# Sequence changes in a helical minibinder against AIM19

The target is altered inheritance of mitochondria protein 19 (AIM19) from Mucorales.

Target sequence: MTDNLFERIDKQSESPYPVWALSAFNLATVPASFRNAPGLPHPIVSIAFSAIFAGAGYVVNTGDSDNGSGIATAWGLSWAFLHAKKAILSRKPLPLALLGAVTVNTYIYGKKTLKVNGYL

Starting binder sequence: MIAVLLKALAAFLELLILYPNGPDHHQIEEIRKAIVEMIVNAENDEELVIAVPALISYIAFLRRMEKIEKEEEEEEEEEEEEEEEDN

Here is the predicted structure of the unmutated complex.
């Protein structure tokens, strides 16, 4: 039986667009972070992660989705470790949406990373 | 945490610049030393959480370089075989 949801997720992990969207979202939150909006990372941190996710997307875009997915997964996990509690406790929609986007993105590329390394 | 993050970003950007062309060994060793220093000198969990994905990015770069070298060897073998058939 074909599993269309998991096939669509696998196809997305070969595309740079999910991680590039995350990069853009991170960058878009920078003005709110400068205004001290609760639950968001420091503006410099958001800019740095935006650049990192853009770079991970670049790696995926060159056709090297195996390595790009690992990069995206690793940095997504680091973002979550550093900021998930802050976002959750803020109870504000913007930080929660960013956390959700990071979580979904990390799941998509993390599934690919686990498959490449033989765990799935 | 911000200082370590900026160092990790710099290392990552250097890897990206070198990604299509392959580095000389000196550049690779400098990047490796910077990443290892971040791990060894990490003072708290936040610095380590940043240093680890930088290392993972470096390892991904090494895997790509190995793949490129293998593909170049295969292309050279194919070219040699074609030349022999033409001659």
């Amino acid at each position: 039986m074909t599993d269309n949801l998991f096939e669509r997720i696998d196809k997305q992990s070969e595309s740079p667009y999910p991680v590039w969207a995350l990069s853009a979202f991170n960058l878009a939150t920078v003005p709110a972070s400068f205004r001290n909006a609760p639950g968001l990372p420091h503006p410099i941190v958001s800019i740095a992660f935006s650049a990192i996710f853009a770079g991970a997307g670049y790696v995926v875009n060159t056709g090297d989705s195996d390595n790009g997915s690992g990069i995206a997964t690793a940095w997504g996990l680091s973002w979550a470790f550093l900021h998930a509690k802050k976002a959750i406790l803020s109870r504000k929609p913007l930080p929660l949406a960013l956390l959700g986007a990071v979580t979904v993105n990390t799941y998509i590329y993390g599934k690919k990373t686990l498959k490449v390394n033989g765990y799935l | 945490m911000i200082a370590v993050l900026l160092k990790a970003l710099a290392a990552f950007l250097e890897l990206l610049i070198l990604y299509p062309n392959g580095p000389d060994h000196h550049q690779i060793e400098e990047i490796r030393k910077a990443i290892v220093e971040m791990i060894v000198n990490a003072e708290n969990d936040e610095e380590l959480v940043i240093a680890v994905p930088a290392l993972i990015s470096y390892i991904a770069f090494l895997r790509r370089m190995e793949k490129i070298e293998k593909e170049e060897e295969e292309e050279e073998e194919e070219e040699e075989e074609e030349e022999e058939e033409d001659n």

The structures and the binding effects below are all computed from modelled interfaces, and none has been measured.

## P53L

This design replaces Pro53, in helix 3 of the binder, with leucine. In the starting design, which is the first current lead, Pro53 packs against Ala74 and Trp75 of the target.

The swap is predicted to destabilize the complex by a large margin, and the lead stays as it was. The model no longer places the binder confidently, so no new contacts can be read. Leucine's bulkier side chain may fit poorly beside Trp75.

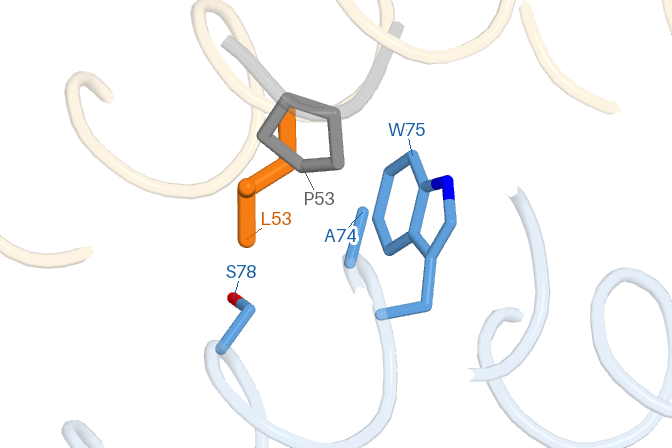
P53L in close-up, with the old side chain gray, the new one orange, and target residues Ala74, Trp75 and Ser78 blue. Throughout, dashed lines are the polar contacts of just the one model drawn; a bond that most other predictions lack is treated as absent in the text.

## I17D, S57A and K67R

Three swaps are made together on the starting design. Ile17 in helix 1 and Lys67 in helix 3 have no steady target contact, while Ser57 in helix 3 hydrogen-bonds to Trp75 of the target.

Together they leave predicted binding essentially unchanged, and none is carried forward. Arg67 forms a salt bridge with target Asp64, as its positive charge allows, but the binder's Tyr19 loses its own hydrogen bond to Asp64. Ala57 gives up the bond to Trp75 and rests on Ile71 instead, and Asp17 touches nothing. The gains and losses may roughly cancel.

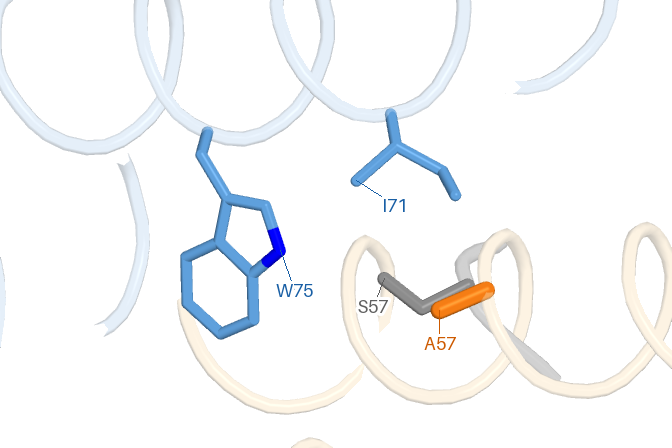
S57A in close-up, with target residues Ile71 and Trp75.

## L9F, E46Q and R63Q

Leu9, in helix 1, packs on target residues Ala48 and Ile52. In helix 3, Glu46 packs on Leu82, and Arg63 makes only marginal contact with Asn67 and Asn117. This design changes them to phenylalanine, glutamine and glutamine.

The combination is computed to be strongly unfavorable, so the lead is kept. No reliable binding pose remains, and the three effects cannot be separated. One possible factor is the larger phenylalanine ring at a site that leucine already fills.

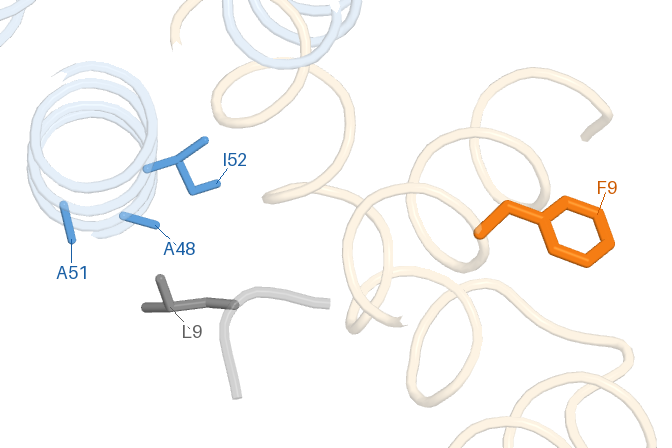
The L9F variant laid onto the earlier design's pose, with target residues Ala48, Ala51 and Ile52.

## F12Y

Phe12 lies in helix 1 and packs on target residues Ile52, Gly55 and Ile71. Here it alone becomes tyrosine.

No real change in binding is predicted, and the lead keeps Phe12. Tyr12 holds all three packing contacts and adds hydrogen bonds to the target backbone at Ile52 and Ala56. The likely reading is that these bonds only repay the cost of burying a polar hydroxyl.

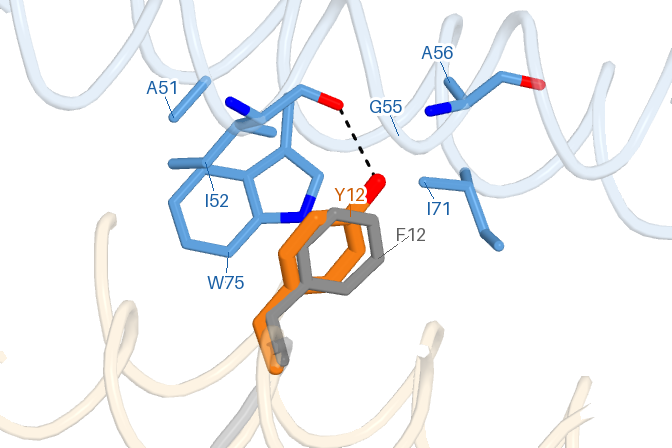
F12Y in close-up, with target residues Ala51, Ile52, Gly55, Ala56, Ile71 and Trp75.

## F12H, P53A and K67R

This design returns to Phe12, now as histidine, and to Pro53, now as alanine, and it repeats the arginine at position 67. Before the swaps, Phe12 packs on Ile52, Gly55 and Ile71, Pro53 packs on Ala74 and Trp75, and Lys67 has no steady partner.

The result is a plain predicted gain, and all three swaps enter the current lead. His12 hydrogen-bonds to the backbone of Ile52 and still packs on Ile52 and Gly55, Ala53 keeps Trp75, and Arg67 forms a salt bridge with Asp64. Nearby, the binder's Phe61 now reaches Val59 and Ile71, although Tyr19 loses its contacts with Val59 and Asp64. Arg67 made the same salt bridge in an earlier design without a gain, so that bridge alone probably does not account for the result; which swap matters most is unresolved.

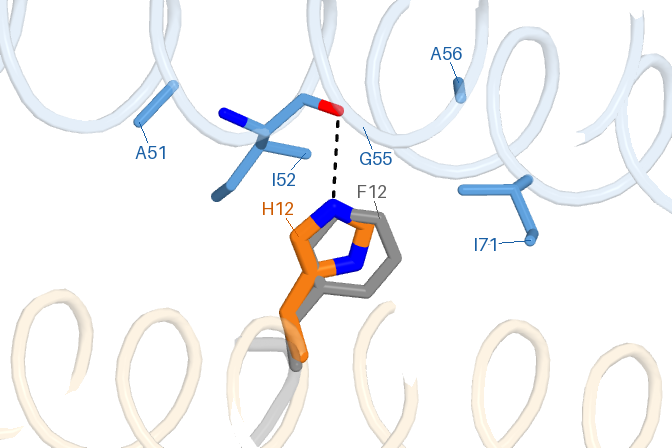
F12H in close-up, with target residues Ala51, Ile52, Gly55, Ala56 and Ile71.

## Y19T, A54W and R63Y

In the current lead, Tyr19 of helix 1 has no steady target contact. In helix 3, Ala54 packs on Trp75 and Arg63 hydrogen-bonds to Asn117. The swaps bring in threonine, tryptophan and tyrosine.

A large predicted loss follows, and the lead does not change. The binder can no longer be placed with confidence. Tryptophan is far larger than the alanine it replaces against Trp75, which may contribute, though the design does not isolate it.

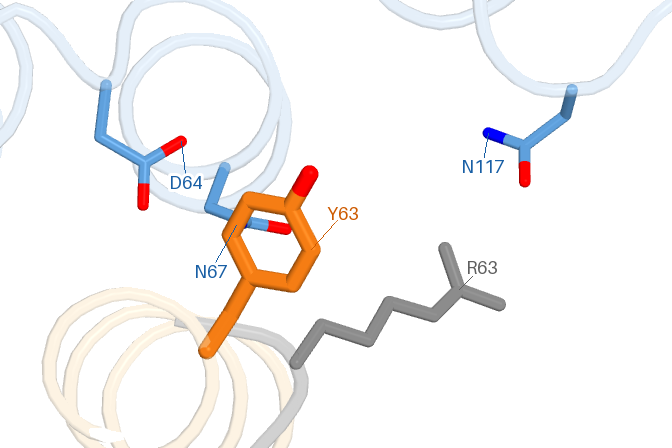
The R63Y variant laid onto the earlier design's pose, with target residues Asp64, Asn67 and Asn117.

## D45G, A60L and R63Y

All three positions are in helix 3. Asp45 packs on Phe81, Ala60 packs on Asn67 and Ile71, and Arg63 hydrogen-bonds to Asn117. They become glycine, leucine and tyrosine.

This set is predicted to destabilize the complex severely, and the lead stands. With no dependable pose, there are no contacts to compare. The loss of positive charge at position 63 is one candidate cause among three.

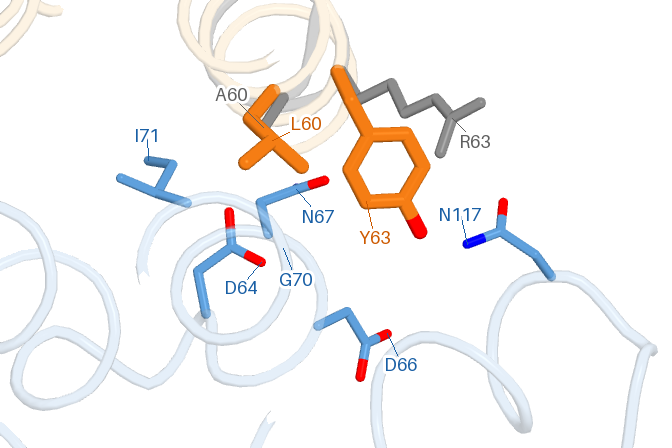
The A60L and R63Y variant laid onto the earlier design's pose, with target residues Asp64, Asp66, Asn67, Gly70, Ile71 and Asn117.

## L5I, S57T and R67E

Leu5 in helix 1 packs on Val45, Ala48 and Phe49 of the target. Ser57 packs on Ile71 and hydrogen-bonds to Trp75, and Arg67 holds its salt bridge with Asp64. The replacements are isoleucine, threonine and glutamate.

The trio is computed to be unfavorable, a plain loss, and is not adopted. Ile5 drops Val45 but keeps Ala48 and Phe49, while Thr57 preserves both of serine's contacts. Glu67 now sits close to Asp64, and repulsion between the two negative charges is the likeliest problem.

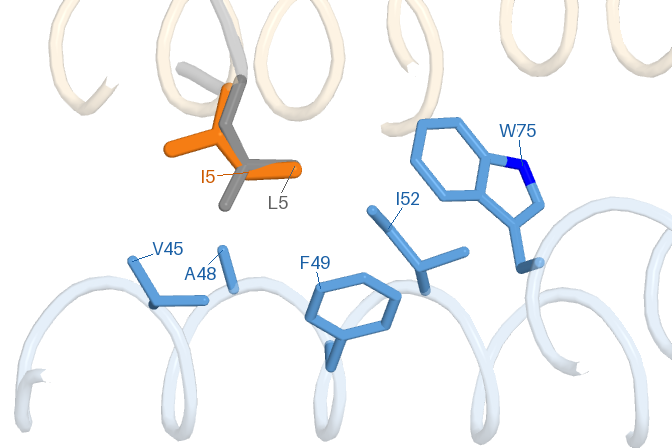
L5I in close-up, with target residues Val45, Ala48, Phe49, Ile52 and Trp75.

## L5Y

Leu5 is changed again, this time alone and to tyrosine. In the current lead it packs on Val45, Ala48 and Phe49.

The single swap brings a large predicted loss, so Leu5 stays. Tyr5 still meets Val45 and Phe49 and reaches Leu82, but it no longer touches Ala48. Around it, the binder's Met1 loses Leu82 and Asp45 loses Phe81. A bulkier, more polar side chain probably suits this greasy patch less well than leucine.

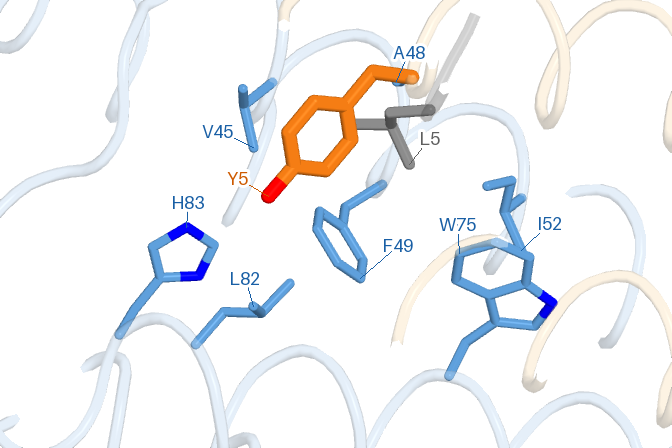
L5Y in close-up, with target residues Val45, Ala48, Phe49, Ile52, Trp75, Leu82 and His83.

## V49L, S57I and R67L

Three helix 3 residues become larger or more hydrophobic. Val49 packs on Ser78 and Phe81, Ser57 packs on Ile71 and hydrogen-bonds to Trp75, and Arg67 pairs with Asp64. Their replacements are leucine, isoleucine and leucine.

The complex is predicted to be strongly destabilized, and the lead is retained. The modelled pose is not reliable enough to show new contacts. Neither Ile57 nor Leu67 has a side chain that can replace the polar interactions lost, a plausible but unseparated cause.

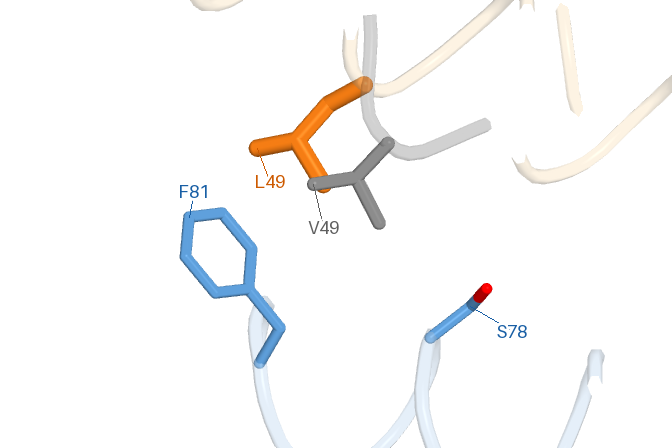
The V49L variant laid onto the earlier design's pose, with target residues Ser78 and Phe81.

## D45W, E46V and A53T

Asp45 packs on Phe81, Glu46 on Leu82 and Ala53 on Trp75, all from helix 3. They are changed to tryptophan, valine and threonine.

Computed binding falls sharply, and none of the swaps is kept. The binder has no trustworthy placement. Two acidic residues are lost at once, which may matter, but the contacts cannot say which swap is responsible.

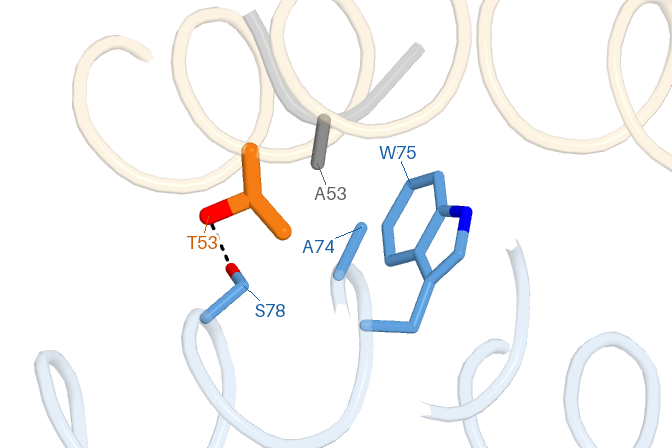
A53T in close-up, with target residues Ala74, Trp75 and Ser78.

## I2P, E46M and A60L

Ile2, near the start of helix 1, packs on His42. In helix 3, Glu46 packs on Leu82 and Ala60 on Asn67 and Ile71. The new residues are proline, methionine and leucine.

The combination is computed to be highly unfavorable, and the lead remains in place. Again the pose is too uncertain to interpret. Leucine's greater bulk at position 60 is a possible contributor, not an isolated one.

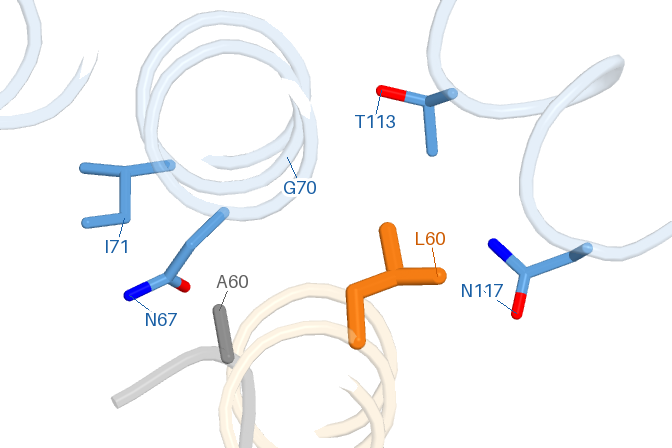
A60L in close-up, with target residues Asn67, Gly70, Ile71, Thr113 and Asn117.

## A60N

Ala60 becomes asparagine, with nothing else altered. The alanine packs on target residues Asn67 and Ile71.

The swap is predicted to stabilize the complex, a plain gain, and Asn60 joins the current lead. It keeps both contacts and adds Gly70. Its polar side chain probably suits the neighborhood of Asn67, although no hydrogen bond is seen.

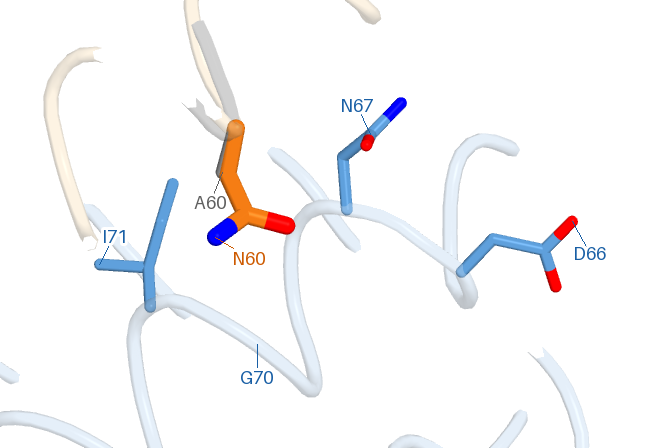
A60N in close-up, with target residues Asp66, Asn67, Gly70 and Ile71.

## Y19V, A54I and R63K

Tyr19 has no steady target contact, Ala54 packs on Trp75, and Arg63 hydrogen-bonds to Asn117. They are replaced by valine, isoleucine and lysine.

The three together are computed to be favorable, another plain gain, and all are carried forward. Val19 still touches nothing on the target, Ile54 stays on Trp75, and Lys63 keeps the bond to Asn117. The binder's Leu5 also gains Trp75. Added hydrophobic surface from Ile54 may help, but the credit cannot be divided.

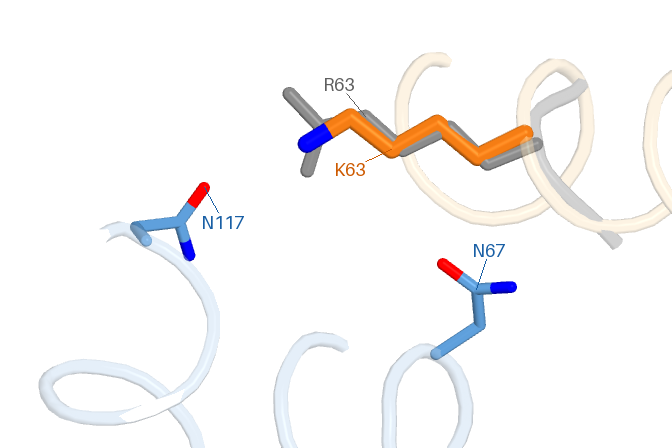
R63K in close-up, with target residues Asn67 and Asn117.

## E79G

Glu79 lies far along helix 3 and has no steady target contact. This design changes it to glycine.

A large predicted loss results, and Glu79 is kept. The interface contacts do not explain it, and the new pose is not reliable. Glycine tends to loosen helices, so an effect on the binder's own fold is possible.

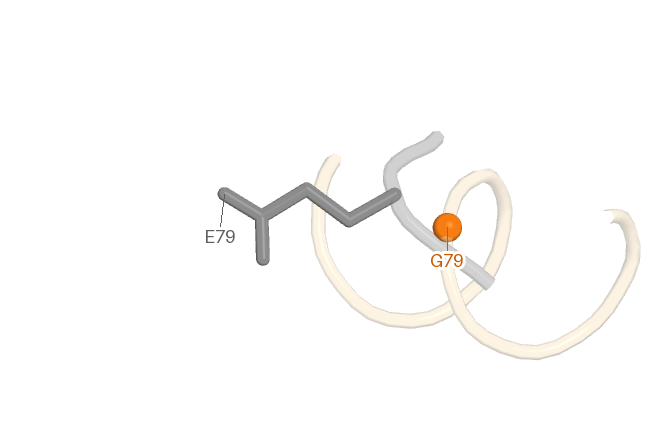
The E79G variant laid onto the earlier design's pose, with no target residue close enough to be drawn.

## Q27K, R64A and E81G

Gln27 in helix 2 and Glu81 in helix 3 have no steady target contact. Arg64, in helix 3, packs on Val59, Asp64 and Asn67, hydrogen-bonds to Thr62 and forms a salt bridge with Asp64. They become lysine, alanine and glycine.

This set is predicted to destabilize the complex, a plain loss, and the lead is unchanged. Ala64 retains only Asn67, and the binder's Lys63 loses its bond to Asn117. Losing the positive charge opposite Asp64 is the likeliest reason, though the other swaps may contribute.

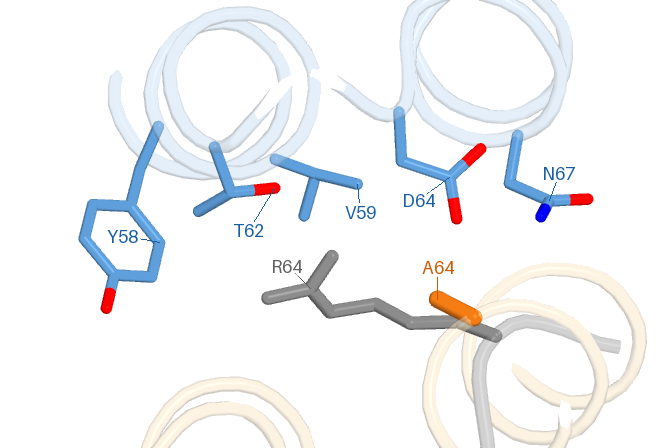
R64A in close-up, with target residues Tyr58, Val59, Thr62, Asp64 and Asn67.

## The best design

The best design carries F12H, P53A, K67R, A60N, Y19V, A54I and R63K. It shows a large predicted gain over the starting design, with a confidently modelled interface.

Final binder sequence: MIAVLLKALAAHLELLILVPNGPDHHQIEEIRKAIVEMIVNAENDEELVIAVAILISYINFLKRMERIEKEEEEEEEEEEEEEEEDN

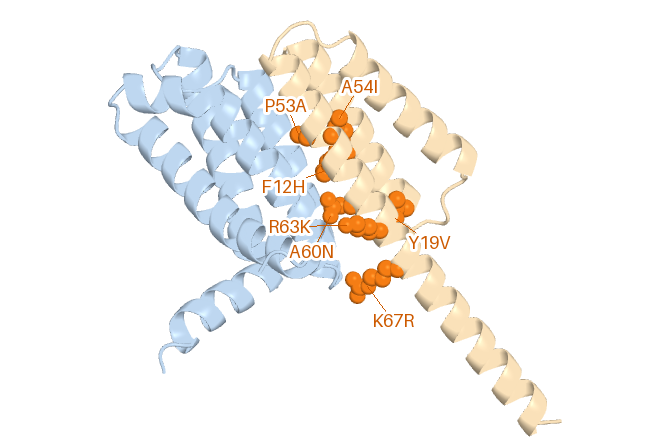
The whole final complex, with the target pale blue, the binder pale orange, and the side chains that differ from the start shown as orange spheres.

## What this target wants from a binder

The predictions favor a hydrophobic face on helix 1. Leu5 is the best-supported position: tyrosine alone costs a great deal, and isoleucine appears only in a losing set. Leu9 packs close by, but its one replacement came with other swaps. Position 12 tolerates polarity, since tyrosine is neutral and histidine belongs to a winning set; both bond to the target backbone at Ile52.

On helix 3, the surface around Trp75 appears to want compact side chains at position 53, where leucine alone fails and alanine sits in a winning set. Position 54 accepts isoleucine within a winning set, while tryptophan appears only in a losing one. At position 60, asparagine is the clearest single gain; leucine appears only in losing sets.

Near target Asp64, the predictions favor positive charge at positions 64 and 67, and a negative charge at 67 is best avoided. Position 63 seems to suit lysine, which can bond to Asn117. Asp45 and Glu46 are safest left alone, although every test of them was combined with other swaps. Finally, Glu79 is a warning that a residue without target contacts can still matter to the predicted complex.